Tuning a minibinder against a bacterial response regulator

The target is a response regulator from Alphaproteobacteria, and the sequence used here may be a single domain of the protein. Its site combines a largely hydrophobic surface between a helix and a beta sheet with a strand whose backbone is open for pairing.

Target sequence: MAKILLVEDDPRIASFVTRGLKAEGHMLDIAGNGQTAMAMMRKADYPLVILDRMLPDFDGVTVCRQMRSENITARVLMLTARDA

Starting binder, 70 residues: DDDDEELSQEFTIKLPDGEEITIVVTARGSREFALSVLKRAFLSIILSLAKILLNAPDPNAMIVLTPRSL

A model of the two together, with the target as the first chain:
Amino acid sequence: MAKILLVEDDPRIASFVTRGLKAEGHMLDIAGNGQTAMAMMRKADYPLVILDRMLPDFDGVTVCRQMRSENITARVLMLTARDA
Amino acid sequence: DDDDEELSQEFTIKLPDGEEITIVVTARGSREFALSVLKRAFLSIILSLAKILLNAPDPNAMIVLTPRSL
């Protein structure tokens, strides 16, 4: 059983993804911005982080760089939006 | 009524080994139904990629998922 951190500021998207992942037997925590996500990752082990690139406070790439600089080990699924 | 709509969504997936996969999902029906199909496809792709990552030997592996309208 893995605890997944979902970093997403849109509550509709967060709810949609959370319901799908919980149906697969995963536990999730949700962070609405990069600062909250970092605080949570310092307090708990998340084998997987689903990370929106566009957050209200940071670029998701910045969060990923900060994770690595603090030696936080987690796999990352980066969600980008490149709508035409 | 919009019962004869065709909507498409492209998903580009960049894997940790540098491989890039493109998936195109096309849905037909009412606009509301077609959008719901595309949303479910997006969720299904997220679930599949999460499984791949959790089983990846590199504990810092990254996958980039880019949804793009066609």
């Amino acid at each position: 059983m893995a605890k997944i951190l979902l970093v997403e500021d849109d509550p509709r998207i967060a709810s949609f993804v959370t319901r799908g992942l919980k149906a697969e037997g995963h536990m999730l925590d949700i962070a609405g911005n990069g600062q909250t996500a970092m605080a949570m990752m310092r307090k708990a082990d998340y084998p997987l982080v689903i990370l929106d690139r566009m957050l209200p406070d940071f670029d998701g790439v910045t969060v990923c760089r900060q994770m690595r600089s603090e030696n936080i080990t987690a796999r990352v699924l980066m969600l980008t939006a490149r709508d035409a | 009524d919009d019962d004869d709509e065709e909507l498409s969504q492209e998903f580009t997936i960049k894997l940790p080994d540098g491989e890039e996969i493109t998936i195109v999902v096309t849905a037909r029906g009412s606009r509301e139904f077609a959008l719901s199909v595309l949303k479910r496809a997006f969720l299904s792709i997220i679930l599949s990629l999460a499984k791949i990552l959790l089983n990846a030997p590199d504990p810092n592996a990254m996958i980039v998922l880019t949804p793009r309208s066609l």

The binder's helix lays L43, I46 and L47 against target helix residues F16, V17, G20, L21 and E24, while its L49, L53 and L54 reach the target's sheet. A binder loop then passes target R75, and binder residues 61 to 65 pair with the backbone of target V76, M78 and T80. All structures and effects described here are computed, by comparing how a model rates each predicted interface, and none is measured. Each variant is built on and compared with the incumbent, the best design so far, and mutations always refer to the binder.

V64T leaves predicted affinity essentially unchanged. Valine on the binder's pairing strand rests against target M78 and T80, and threonine, with nearly the same branched shape, does likewise. The added hydroxyl brings no evident benefit, and the starting design remains the incumbent.

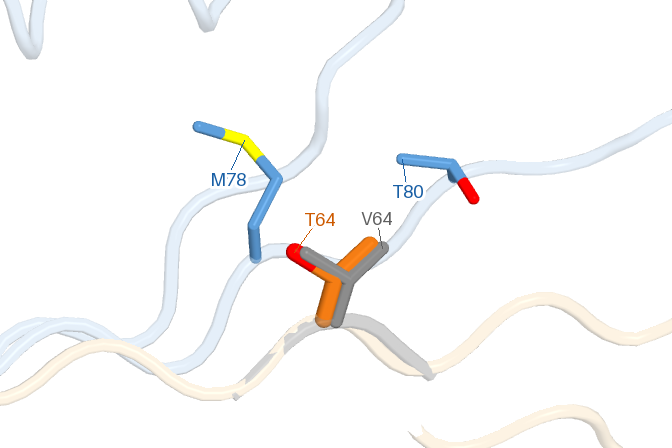
V64T is shown with the old side chain in gray, the new one in orange, and target M78 and T80 in blue. Only one of the repeated predictions is pictured each time, with dashes for its possible hydrogen bonds; the text goes by what most predictions agree on, which may be fewer bonds.

L65Q is computed to be strongly unfavorable and is discarded. Leucine lies against target L79 while its backbone hydrogen-bonds to target M78 and T80. Glutamine keeps none of this and only grazes target T80 and R82. Its neighbors pick up new contacts, but the binder loop loses hydrogen bonds to target R68 and R75. A polar amide is probably a poor fit beside L79, and the backbone pairing seems to depend on a well-seated side chain.

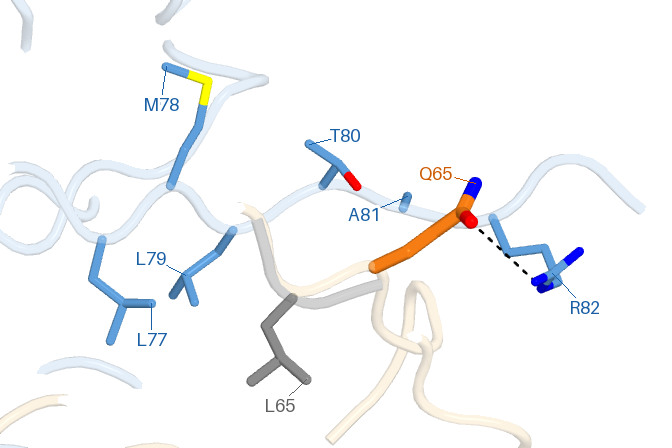
L65Q is shown beside target residues L77 through R82.

With I46V+I63P, predicted affinity is much lower, so neither mutation is kept. Binder I46 touches target V17, which the shorter valine hardly reaches. Binder I63 pairs with the backbone of target V76 and M78 and leans on L77, whereas proline retains only the bond to M78. Proline has no amide hydrogen to donate, which makes it the likelier cause, although this variant does not separate the two mutations.

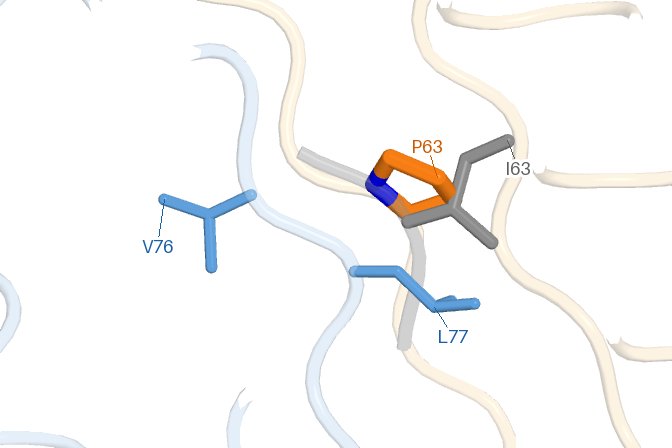
I63P is shown with target V76 and L77.

A56L makes no appreciable difference in the model and is not adopted. This loop residue hydrogen-bonds to target R75 through its backbone, which leucine supplies as well as alanine does.

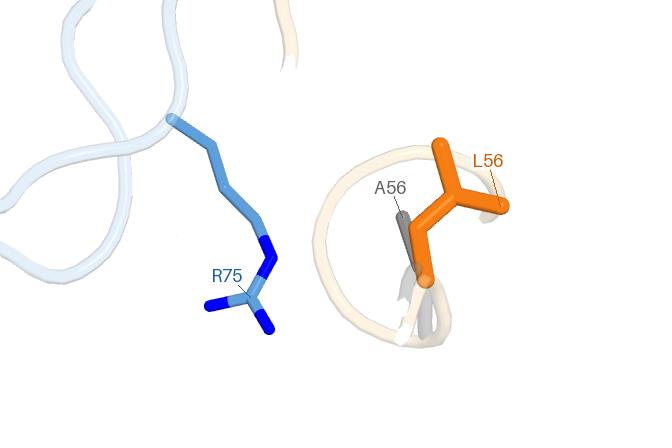
A56L is shown next to target R75.

A56W+P59N is computed to be neutral. Tryptophan preserves the backbone bond to target R75. Asparagine, like the proline it replaces, touches target T73 and bonds to the backbone of R75, and it adds a backbone bond to target A74. The loop appears to accept quite different side chains at these positions, and the starting design stays in place.

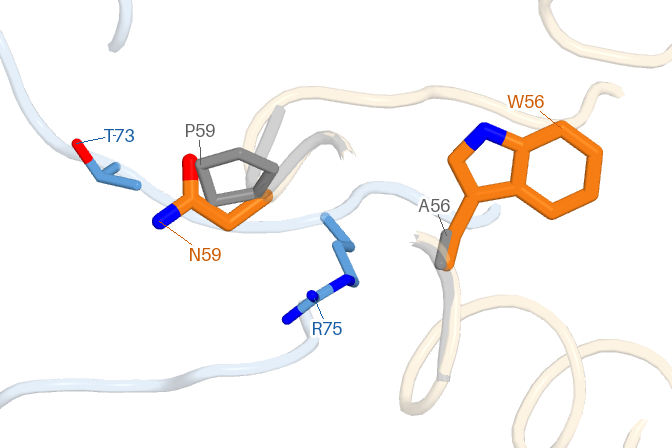
A56W+P59N is shown with target T73 and R75.

F42W+L47K has higher predicted affinity and becomes the incumbent. Binder F42 has no consistent contact with the target, but the larger tryptophan reaches I13, F16 and V17 on the target helix. At position 47, lysine gives up leucine's contact with target L21, stays against G20 and E24, and forms a salt bridge with E24. The binder strand also gains contacts with target T80 and R82. Either covering hydrophobic surface or pairing charges could account for the gain, and this variant alone cannot apportion it.

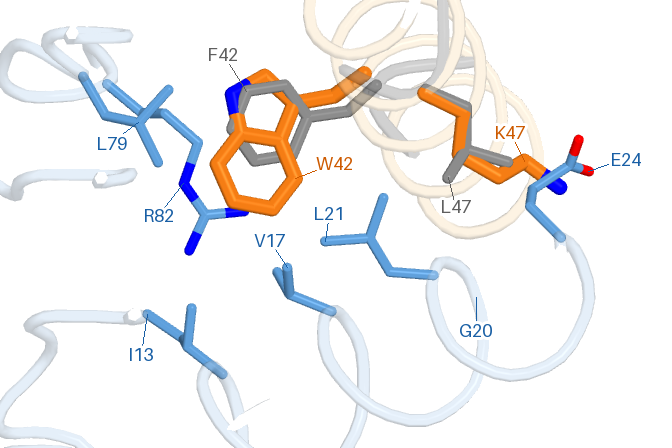
F42W+L47K is shown among target residues including I13, V17, G20, L21 and E24.

M62E, made on this new incumbent, is about as likely to bind, by the model, and is set aside. Glutamate keeps methionine's contact with target V76 and adds a salt bridge to target R68, while binder L65 loses a hydrogen bond to target T80. The new charge pair may only repay that loss and the cost of shedding water.

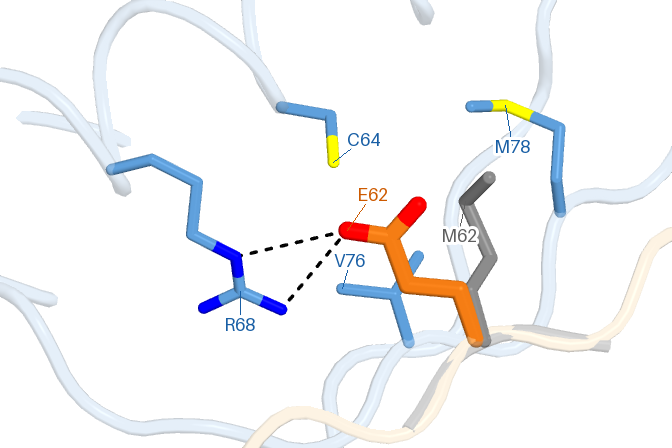
M62E is shown with target C64, R68, V76 and M78.

L53D+L54D makes the binder far less likely to bind, by the model, and is rejected. In the incumbent, L53 nestles against target L48, R75 and L77, and L54 against target A2, P47 and L48. With the aspartates, the model cannot place the binder reliably, so no new contacts can be described. Burying negative charges on this mostly nonpolar patch is presumably too costly, though the share of each mutation is unknown.

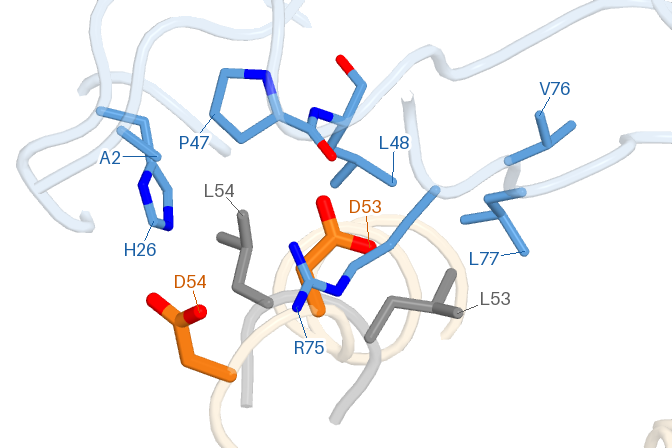
L53D+L54D is superimposed on the earlier design's pose, near target A2, P47, L48, R75 and L77.

Predicted affinity holds level with S69N, which is not retained. Serine hydrogen-bonds to target D83 through both backbone and side chain, whereas asparagine lies against target I13. That the partner can change so cheaply suggests that this residue near the binder's end contributes little.

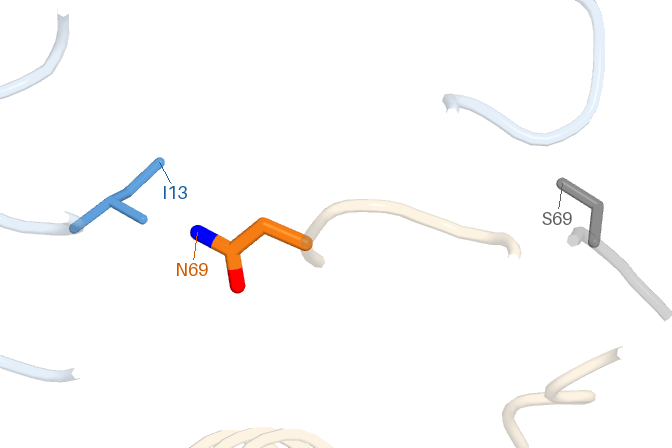
S69N is shown near target I13, with the old binder superimposed on the new pose.

A34V has no notable computed effect and is also left behind. Neither alanine nor valine at this helix position makes a lasting contact with the target, so the extra bulk apparently has nothing to engage.

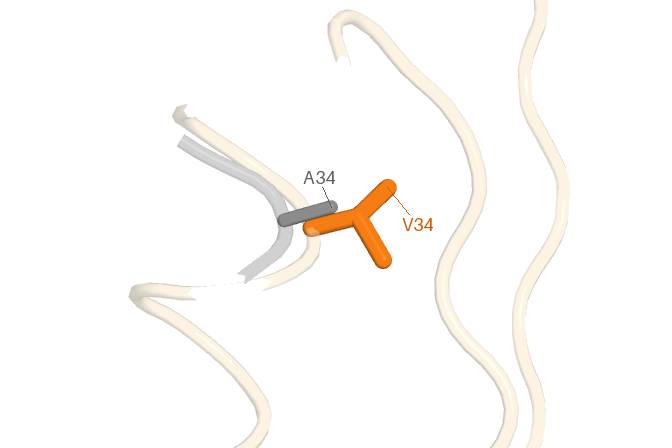
A34V is shown with no target residue near enough to draw.

P67T is computed to be favorable and joins F42W+L47K in the incumbent. Proline, toward the end of the binder's pairing strand, simply rests against target A81 and R82. Threonine forms backbone hydrogen bonds with target T80 and R82, and the neighboring binder R68 settles against target R82, D83 and A84. The likely explanation is that removing proline frees a backbone amide and lets the strand pairing run farther.

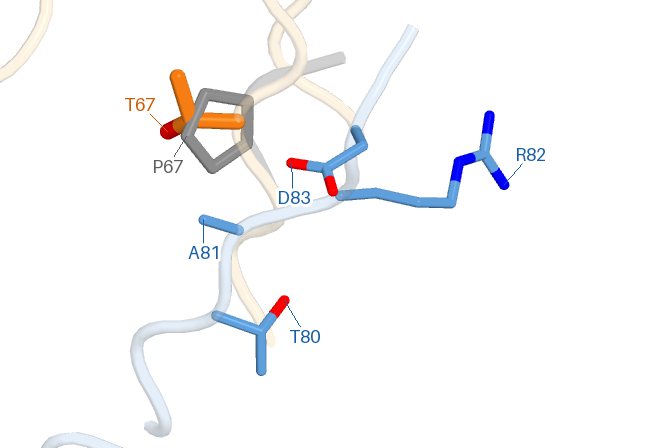
P67T is shown alongside target T80, A81, R82 and D83.

P57L+T67A neither raises nor lowers predicted affinity appreciably, and the incumbent stands. Binder position 57 only brushes target R75 as either proline or leucine. Alanine at 67 keeps the backbone bonds to target T80 and R82, although binder D58 and R68 lose contacts with target R75 and D83, respectively. This supports the inference that position 67 needs an available backbone more than it needs threonine's hydroxyl.

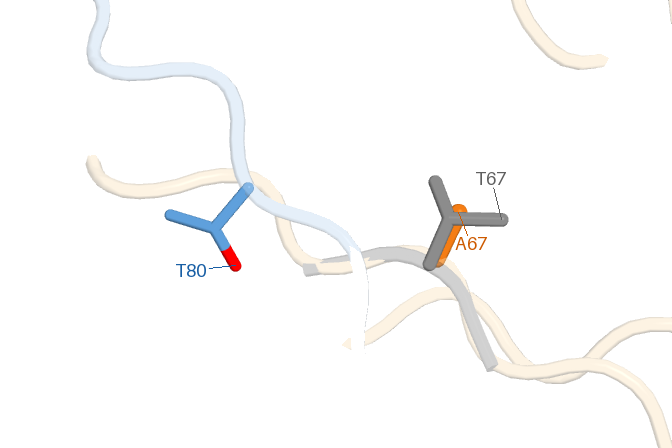
T67A is shown beside target T80.

By the model, K47R is an even exchange, so lysine stays. Arginine keeps the contacts with target G20 and E24, including the salt bridge, and adds a hydrogen bond to the backbone of G20. The two long, positive side chains seem to fill the same role.

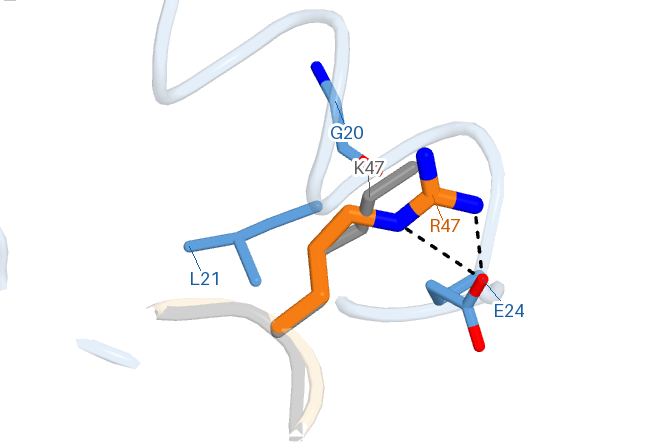
K47R is shown with target G20, L21 and E24.

K39R+I46L yields much the same predicted affinity and is not carried forward. Either basic residue at 39 lies against target F16. Isoleucine at 46 touches target L79 in the incumbent, and leucine extends this to V17, L21 and L77, while binder W42 loses its contact with target I13. The gain and loss may offset each other, so broader contact at one position need not improve the whole interface.

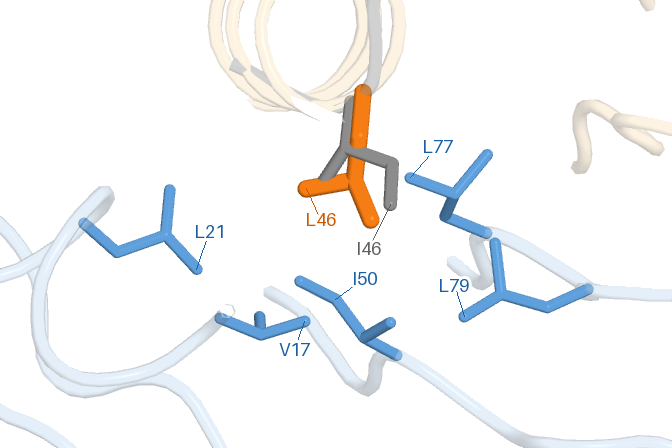
I46L is shown amid target V17, L21, I50, L77 and L79.

I63V is computed to be neutral, and isoleucine is retained. Valine preserves both the backbone pairing with target V76 and M78 and the side-chain contact with L77. Unlike the earlier proline, it is a branched residue that suits a strand and keeps its amide hydrogen, which probably explains the tolerance.

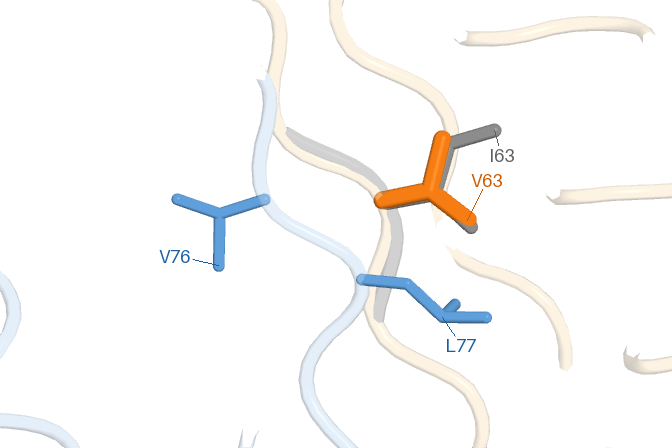
I63V is shown against target V76 and L77.

With E10N, the binder is no more or less likely to bind, by the model, and the incumbent is unchanged. Glutamate on the binder's first strand forms a salt bridge with target R82, while asparagine finds no steady partner. Binder D58 and R68 again lose contacts with target R75 and D83. These peripheral interactions appear dispensable.

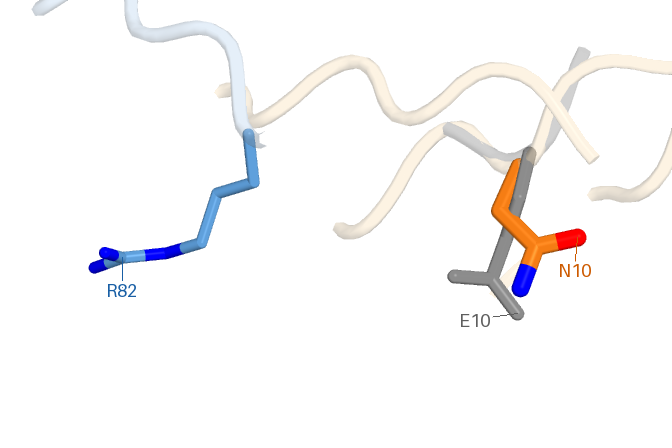
E10N is shown with target R82.

D3E+K47L leaves predicted affinity about where it is and is not adopted. Binder position 3 has no persistent target contact with either acid. Restoring leucine at 47 removes the salt bridge to target E24 and recovers the contact with target L21. Since leucine serves about as well as lysine here, the earlier gain from F42W+L47K probably comes mainly from the tryptophan, provided D3E is as inert as it looks.

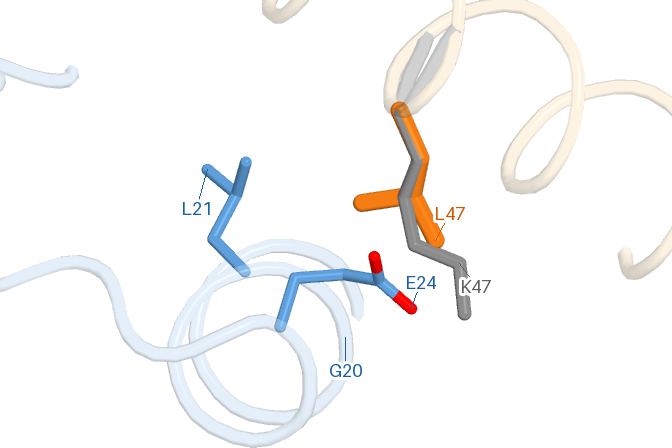
K47L is shown beside target G20, L21 and E24.

The computed effect of V64A is negligible, and valine stays. Valine lies against target M78, which alanine only skims. Together with V64T, this suggests that the side chain at 64 matters little, in contrast to its neighbor at 65. Adjacent residues of a strand point to opposite faces, so such a difference is reasonable.

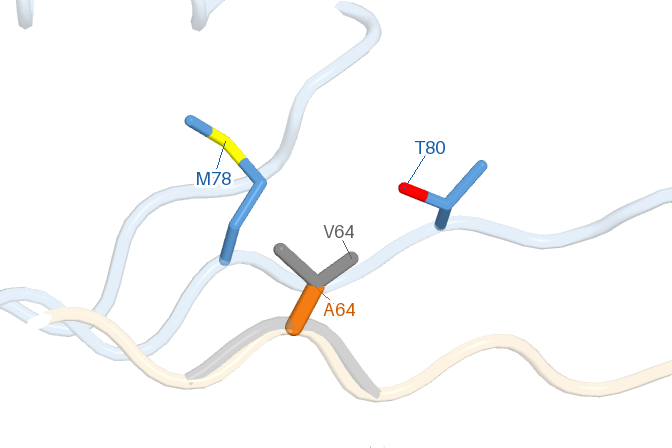
V64A is shown with target M78 and T80.

The best design overall is F42W+L47K+P67T. Its predicted affinity is much higher than that of the starting design, and its interface is modelled with confidence.

Final binder: DDDDEELSQEFTIKLPDGEEITIVVTARGSREFALSVLKRAWLSIIKSLAKILLNAPDPNAMIVLTTRSL

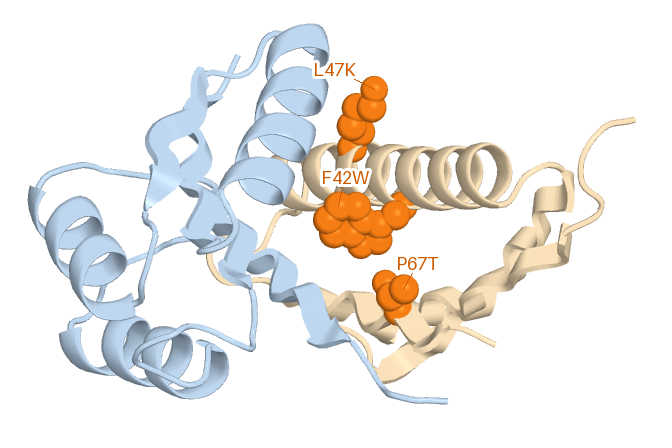
The final complex is shown with the target in pale blue, the binder in pale orange, and the side chains changed by F42W+L47K+P67T as orange spheres.

The predictions favor a binder that covers this target's hydrophobic surface with a helix and pairs with its open strand. On the binder helix, they favor a large aromatic residue, tryptophan, at 42 against target I13, F16 and V17, and nonpolar side chains such as leucine at 53 and 54 around target L48. On the binder strand, they favor isoleucine or valine at 63 against target L77, leucine at 65 against target L79, and a residue with a free backbone amide at 67, such as threonine or alanine, so that pairing runs from target V76 to R82.

Binder position 47 accepts leucine, lysine or arginine, positions 56, 59 and 64 tolerate the substitutions tried, and adding or removing peripheral salt bridges changes little in the model. The changes to avoid, by these predictions, are acidic residues at 53 and 54 together, a polar residue such as glutamine at 65, and proline within the pairing strand.